A tyrosine on a helix, set among other aromatic side chains, marked the site where a nanobody met its target, a DUF4878 domain-containing protein from Prevotellaceae. All structures and outcomes were computed, and none was tested by experiment.

Target sequence: MKNLLYLAIAFLVLSACSQASPEEEAAKAAQGYYARLLDNSPEDFLKGRVGADSLPEAYKAQLLKNYQQYMEEMVETHGGIREVRVSENTGYRDTTQNLTYVFLMLCFNDSTQEEVTVPMLNVSGEWKMK

Starting nanobody: QVQLVESGGGLVQAGDSLTLSCAASGRTYSNDTMGWFRQHPGKEREFVASINTSFGLIYYADSVKGRFTISRDDVKNMVYLQMNSLKPEDTAVYYCAADYGSSSRWKNKTNLYWGQGTQVTVSS

Predicted complex (target, then binder):
């Protein structure tokens, strides 16, 4: 009885976890993709783009080089990206283009920050960067 | 050598929508940022919007955020600016621009490539 009650309480606590809006879900997905870039997994970042599997191999190779060059530029200009957070600004939906725009905060080692906009598309229940 | 050709400008009324297009040729996909500036009569060019081709990262000037949408077709080498809810103060020559660099930070860039510009006039 006690163990079943603890399991039921734990289940209810998990079930009562946030009911995130589509904008919040999209923002967490975008943050997750950028975290992979920071963890030196640029291929996993690339897989987060809509249609990445259909891109020519030469173009994918160029994108991976571009991601590395961007990260090197951030090191040179800001000491590198320390973390990527979901911005406190609420994302918004553009129903005309079926896109969800989310805001990420790039936090740099030089103690500065930059808010960027990431267009997101839900493809069969999975959030992808557009 | 990058070449940029704008189209889609014209005379419209306040509240109308207009789509600008920019055809790019001669560019590589390497770390390009493309976007739009505009020049009001008697003023310096000002930033409007940009999109980084590698990340799809988008920046907007505060004056257009929520009304303008930038997008890109990498296969066609096209950049678009959808302008909604146009106001008389949006009247300007709109320039497509491209950057060899990897960043949408154009504050000190000196090697931007420019199109010839397209006039947008919004009557009250």
């Amino acid at each position: 009885m006690k163990n079943l009650l603890y399991l039921a309480i734990a289940f209810l606590v998990l079930s009562a976890c946030s009911q995130a809006s589509p904008e919040e879900e999209a923002a967490k997905a975008a943050q997750g993709y950028y975290a992979r870039l920071l963890d030196n997994s640029p291929e996993d970042f690339l897989k987060g783009r809509v249609g990445a599997d259909s891109l020519p191999e030469a173009y994918k190779a160029q994108l991976l080089k571009n991601y590395q060059q961007y990260m090197e530029e951030m090191v040179e200009t800001h000491g590198g990206i320390r973390e990527v957070r979901v911005s406190e600004n609420t994302g918004y939906r553009d129903t005309t283009q079926n896109l969800t725009y989310v805001f990420l905060m790039l936090c740099f080692n030089d103690s500065t920050q930059e808010e960027v906009t990431v267009p997101m598309l839900n493809v069969s229940g999975e959030w992808k960067m557009k | 050598q990058v070449q940029l050709v704008e189209s889609g400008g014209g005379l419209v009324q306040a509240g109308d929508s207009l789509t600008l297009s920019c055809a790019a040729s001669g560019r590589t996909y390497s770390n390009d940022t493309m976007g739009w500036f505009r020049q009001h009569p008697g003023k310096e060019r000002e930033f409007v919007a940009s999109i980084n081709t590698s990340f799809g990262l988008i920046y907007y000037a505060d004056s257009v955020k929520g009304r303008f949408t930038i997008s890109r077709d990498d296969v066609k080498n096209m950049v678009y600016l959808q302008m909604n809810s146009l106001k008389p103060e949006d009247t300007a020559v709109y320039y497509c621009a491209a950057d060899y660099g990897s960043s949408s930070r154009w504050k000190n860039k000196t090697n931007l490539y420019w199109g010839q510009g397209t006039q947008v006039t919004v009557s009250s």

Numbering ran sequentially along each chain, without an antibody scheme. Every substitution was in the nanobody, and each mutant was made from and compared with the running best, initially the starting design.

S54L/Y59K altered CDR2, where Ser54 hydrogen-bonded to target Arg49, Asn66 and Tyr67, and Tyr59 lay against target Glu114 and Val116. The predicted effect was negative. No reliable pose emerged, though leucine may have crowded a tight polar site.

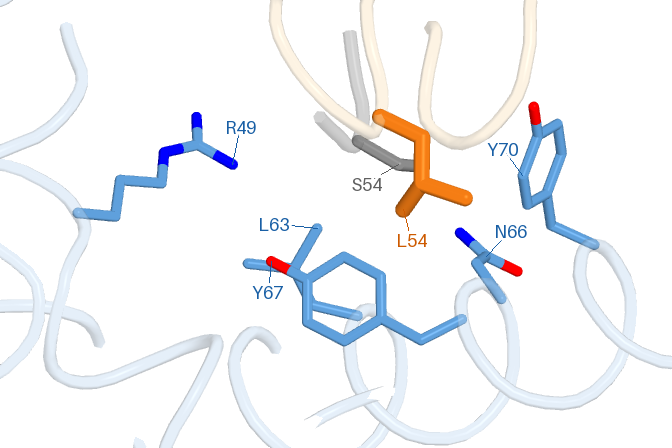
S54L near target Arg49, Asn66 and Tyr67, with the old side chain gray, the new one orange and target residues blue. In every panel, a dashed line is a polar contact in that particular model; the text counts only contacts that most of the models share.

S54A/F55Y/I58F/S102W included Phe55, nestled among target Leu37, Phe45, Tyr67 and Tyr70, and Ile58, which rested on target Tyr101, Thr117 and Pro119. Ser102, in CDR3, only grazed target Gln69. This too had a negative predicted effect. Placement was uncertain, and the combined bulk of the new rings may have been excessive.

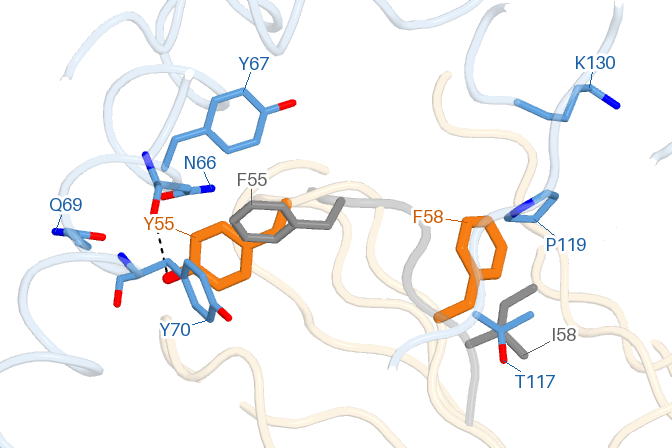
F55Y and I58F with target Tyr67, Tyr70, Thr117 and Pro119.

S54A/S102Y removed the hydroxyl beside target Asn66 and put a ring beside target Gln69. The predicted effect was negative, with no dependable pose to show why.

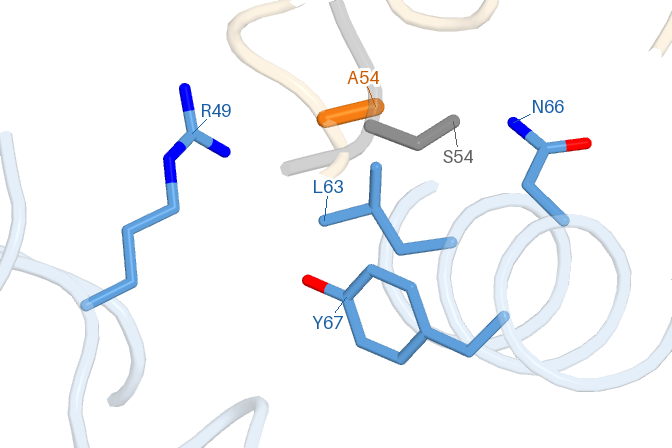
S54A with target Arg49, Leu63, Asn66 and Tyr67.

F55Y/L57R changed the phenylalanine in the target's aromatic pocket and a leucine lying on target Val116. The pair had a negative predicted effect. The complex could not be modelled with confidence, but both substitutions plausibly brought polar groups onto nonpolar surface.

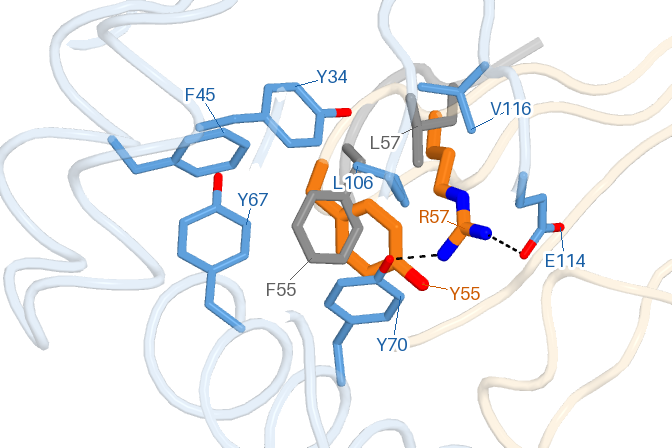
F55Y and L57R with target Tyr34, Phe45, Tyr70 and Val116.

S54M/I58V/S102K replaced the serines facing target Asn66 and Gln69 and shortened the isoleucine on the target's strands. Again the predicted effect was negative and the pose unresolved. Methionine may have been too large for position 54.

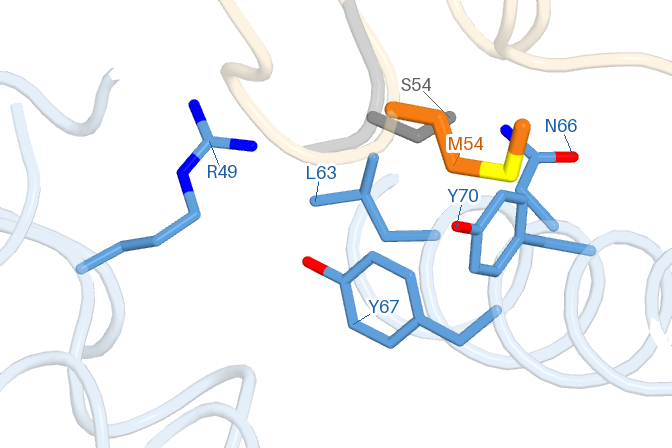
S54M with target Arg49, Asn66 and Tyr67.

T53E/F55V/S102I involved Thr53, whose contact was a backbone hydrogen bond with target Arg49, along with the pocket phenylalanine and Ser102. The predicted effect proved negative. No trustworthy pose was found, although valine may have been too short to fill the pocket.

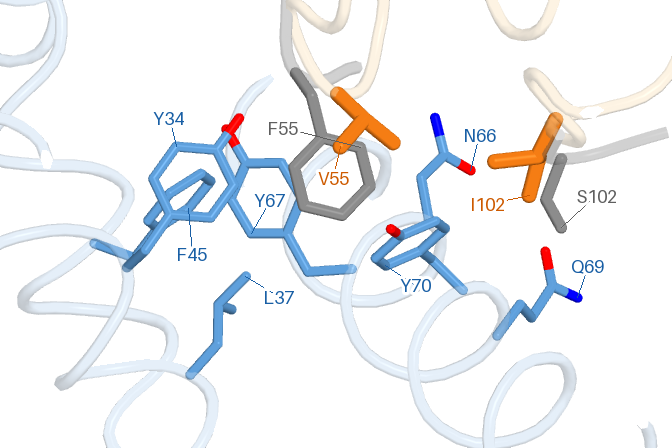
F55V and S102I with target Leu37, Phe45, Gln69 and Tyr70.

S30R/S54N changed a CDR1 serine with no stable contact and the serine bonded to target Asn66. Its predicted effect was negative and its binding mode uncertain. Polarity at position 54 was apparently not sufficient in this combination.

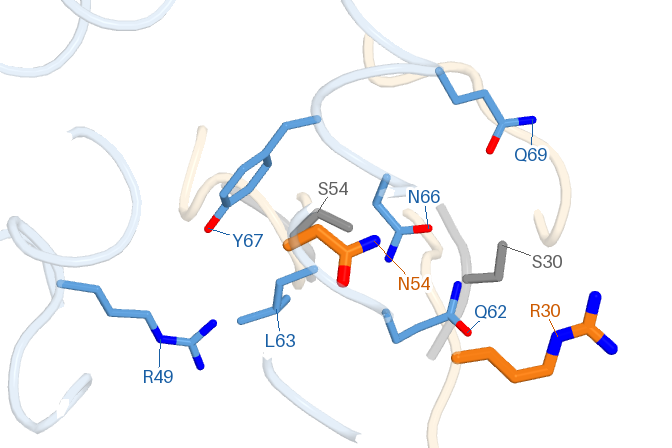
S54N and S30R with target Arg49, Gln62, Asn66 and Gln69.

N31I/S54A/S103R replaced Asn31 and Ser54, both against target Asn66, and Ser103, which brushed target Glu73. The predicted effect was neutral, and the starting design was retained. Ile31 lost contact and Arg103 remained peripheral, while Ala54 kept the packing on Asn66 and the backbone bond to target Tyr67. Nanobody Asp32 and Ser102 now engaged Asn66, and Ser104 met target Tyr70, perhaps offsetting the losses. The Ser54 hydroxyl thus appeared dispensable.

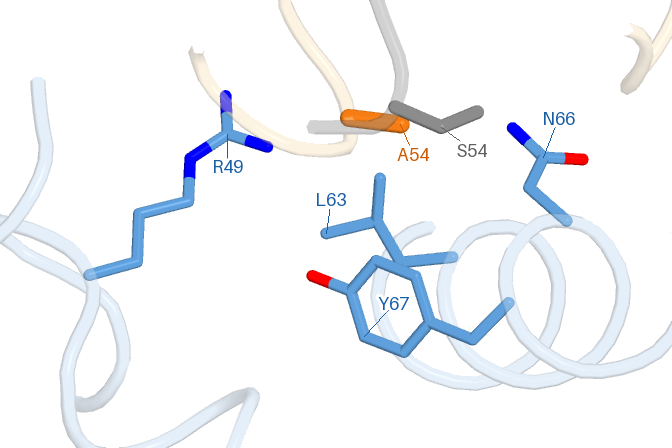
S54A beside target Arg49, Asn66 and Tyr67.

S30L/S54E/I58L altered the noncontacting Ser30, the serine at target Asn66 and the isoleucine on target Thr117. A negative predicted effect followed, without a credible pose. Glutamate fitted the pattern of larger residues faring poorly at position 54, though it was not tested alone.

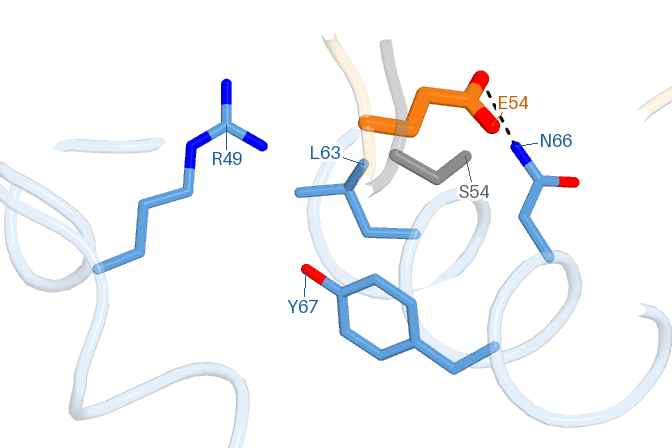
S54E with target Arg49, Leu63, Asn66 and Tyr67.

N31S/S103E shortened the asparagine on target Asn66 and replaced the serine near target Glu73. The predicted effect was negative. The pose was unreliable, but repulsion between the glutamates was one possible cause.

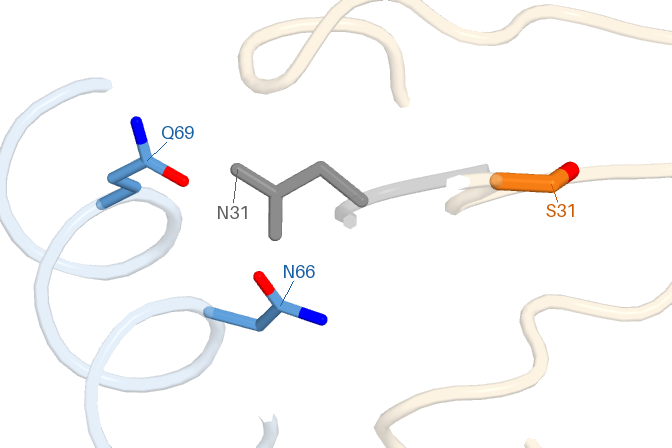
N31S laid onto the earlier design's pose, with target Asn66 and Gln69.

S54A/Y59W/S102F/S103F changed the serines near target Asn66, Gln69 and Glu73 and the tyrosine on target Glu114 and Val116. Here the predicted effect was negative, and no convincing placement was available to single out a cause.

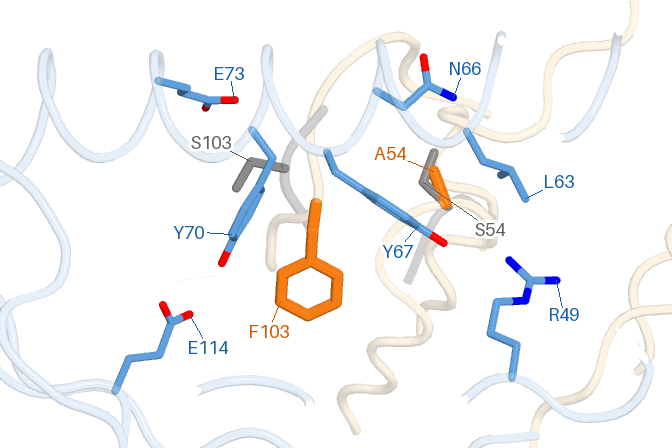
S54A and S103F laid onto the earlier design's pose, with target Asn66, Tyr70 and Glu73.

F55L/S102Y exchanged the phenylalanine in the aromatic pocket and the serine at the edge of target Gln69. The predicted effect was strongly positive, and this mutant became the running best. Leu55 kept target Phe45, Tyr67 and Tyr70 and traded Leu37 for Tyr34, while Tyr102 settled on target Gln69. Nanobody Ser104 gained packing on Tyr70 and a backbone bond to target Glu73. The backbone bonds of Thr53 and Ser54 disappeared, and nanobody Arg72 approached the like-charged target Arg49.

Leucine, more flexible than a ring and longer than valine, may have let the loops reseat. S102Y had fared poorly alongside S54A, so its value seemed to depend on context, and neither substitution could take sole credit.

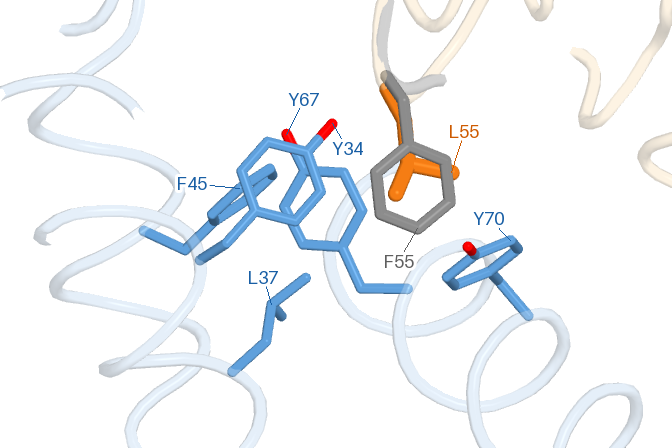
F55L with target Tyr34, Leu37, Phe45, Tyr67 and Tyr70.

G56D/I58L changed a glycine skimming target Thr117 and Pro119 and the isoleucine packed on those residues and target Tyr101. With a positive predicted effect, both were carried forward. Leu58 preserved the packing and the backbone pairing with Thr117, and Asp56 came lightly against target Arg49 and Lys130, which plausibly suited its charge. Nanobody Lys107 gained a salt bridge to target Glu114, although nanobody Tyr59 lost its hydrogen bond there and nanobody Asp74 its salt bridge to Arg49.

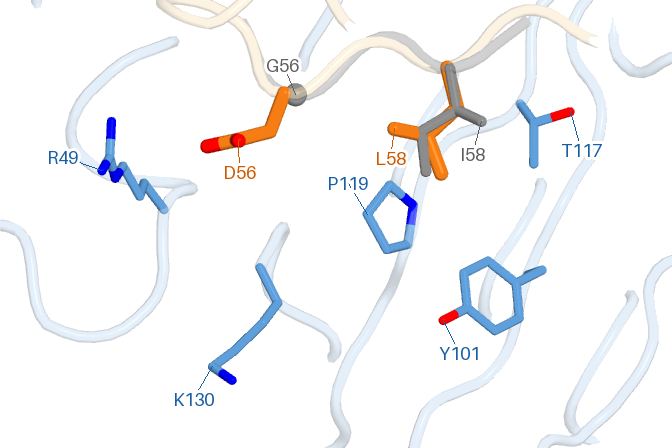
I58L and G56D with target Arg49, Tyr101, Thr117, Pro119 and Lys130.

N52I/S54A/G101S/S103R replaced Asn52, in glancing contact with target Tyr70, and Ser54, still bonded to target Asn66. Gly101 and Ser103 had no lasting contacts. The predicted effect was positive, giving a new running best. Ile52 packed against Tyr70, Ala54 stayed on Asn66, and Ser101 and Arg103 just reached target Glu73, while nanobody Arg105 let go of target His78. Nonpolar cover for Tyr70 was a likely contributor, since the earlier mutant sharing S54A/S103R had been neutral, albeit in another background.

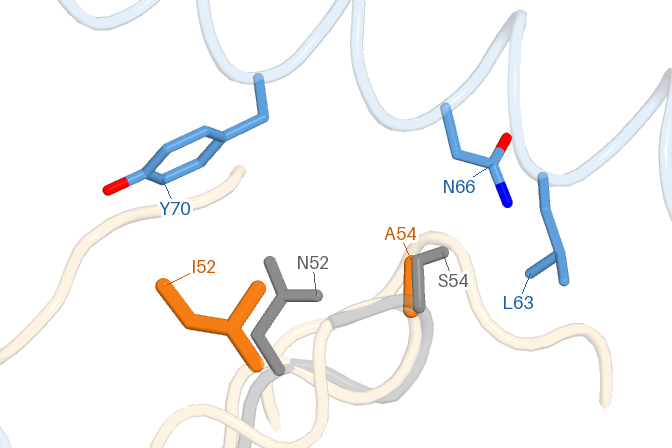
S54A and N52I with target Leu63, Asn66 and Tyr70.

R105P/L112D changed Arg105, by then only brushing target Glu115, and Leu112, which had no persistent contact. The pair was kept for its positive predicted effect. Neither new residue held the target, but nanobody Tyr59 regained its hydrogen bond to target Glu114, and Trp106 packed on that glutamate. Proline may have helped indirectly by stiffening CDR3.

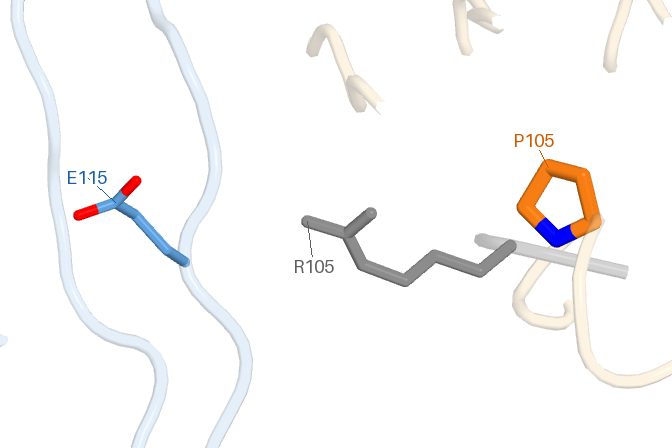
R105P with target Glu115.

D32Q/Y100E/R103N replaced Asp32 and Tyr100, neither in steady contact, and Arg103, which now lay on target Thr77. The predicted effect was positive, and the mutant took over as the running best. Gln32 and Glu100 stayed off the interface, Asn103 only grazed target Glu73, Met74 and Thr77, and nanobody Asp56 lost packing on target Lys130. These contacts did not explain the gain.

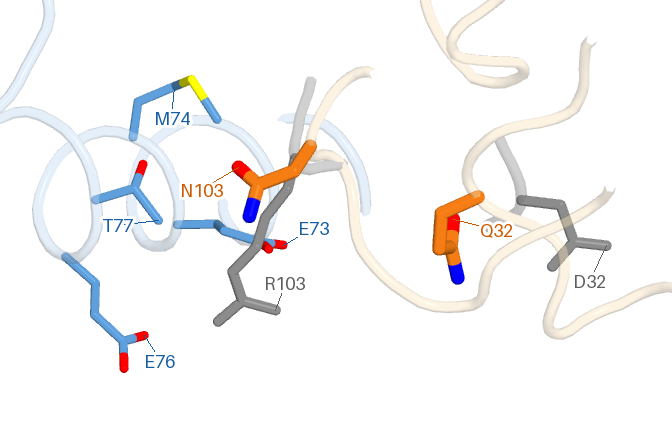
R103N and D32Q with target Glu73, Met74, Glu76 and Thr77.

Y59I/Y102L/N103K changed the peripheral Asn103 and two tyrosines. Nanobody Tyr59 bonded to target Glu114 and covered Val116, while Tyr102 lay across target Gln69, Tyr70 and Glu73. The predicted effect was negative. Ile59 made only faint contacts, Leu102 kept the packing but lost a backbone bond to Glu73, and Lys103 merely brushed that residue. A new hydrogen bond from nanobody Trp106 to Glu114 apparently could not make up for the lost tyrosines.

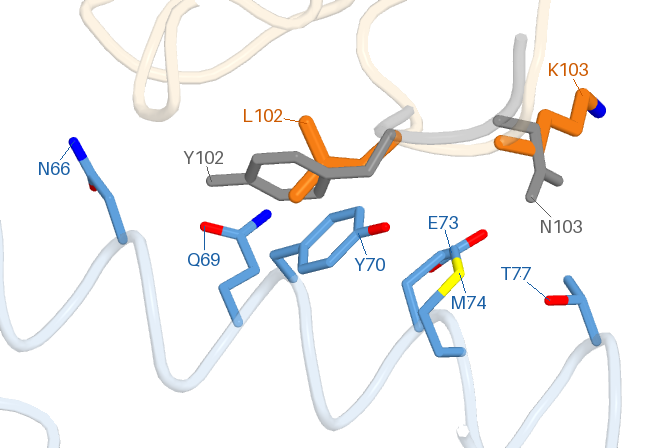
Y102L and N103K with target Gln69, Tyr70, Glu73 and Thr77.

The best design overall therefore carried D32Q/N52I/S54A/F55L/G56D/I58L/Y100E/G101S/S102Y/S103N/R105P/L112D. Its interface was modelled with confidence, and the predicted effect relative to the start was strongly positive.

Final nanobody: QVQLVESGGGLVQAGDSLTLSCAASGRTYSNQTMGWFRQHPGKEREFVASIITALDLLYYADSVKGRFTISRDDVKNMVYLQMNSLKPEDTAVYYCAADESYNSPWKNKTNDYWGQGTQVTVSS

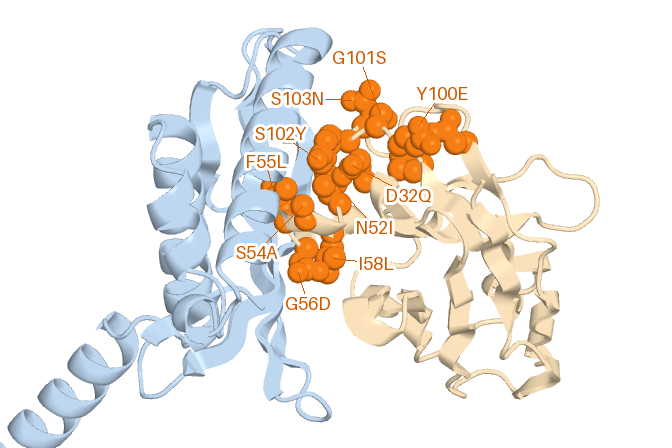
The final complex, with the target pale blue, the nanobody pale orange and side chains differing from the start as orange spheres.

The predictions favored aliphatic side chains against the target's aromatic cluster: nanobody Ile52 on Tyr70, Leu55 among Tyr34, Phe45, Tyr67 and Tyr70, and Leu57 on Tyr34 and Val116. They favored a small residue at position 54, against target Asn66, and Tyr102 along the target helix from Gln69 to Glu73.

On the target's strands, they favored nanobody Leu58 covering Tyr101 and Pro119 while pairing its backbone with Thr117, and nanobody Tyr59, Trp106 and Lys107 gathered around Glu114. The framework added Tyr60 on target Thr117, Thr69 on target Tyr101, and Lys65 on target Phe103 with a salt bridge to Glu115. Although always tested alongside other substitutions, the choices to avoid appeared to be anything larger than serine at position 54, tyrosine or valine at 55, arginine at 57, and replacement of the nanobody's Tyr59.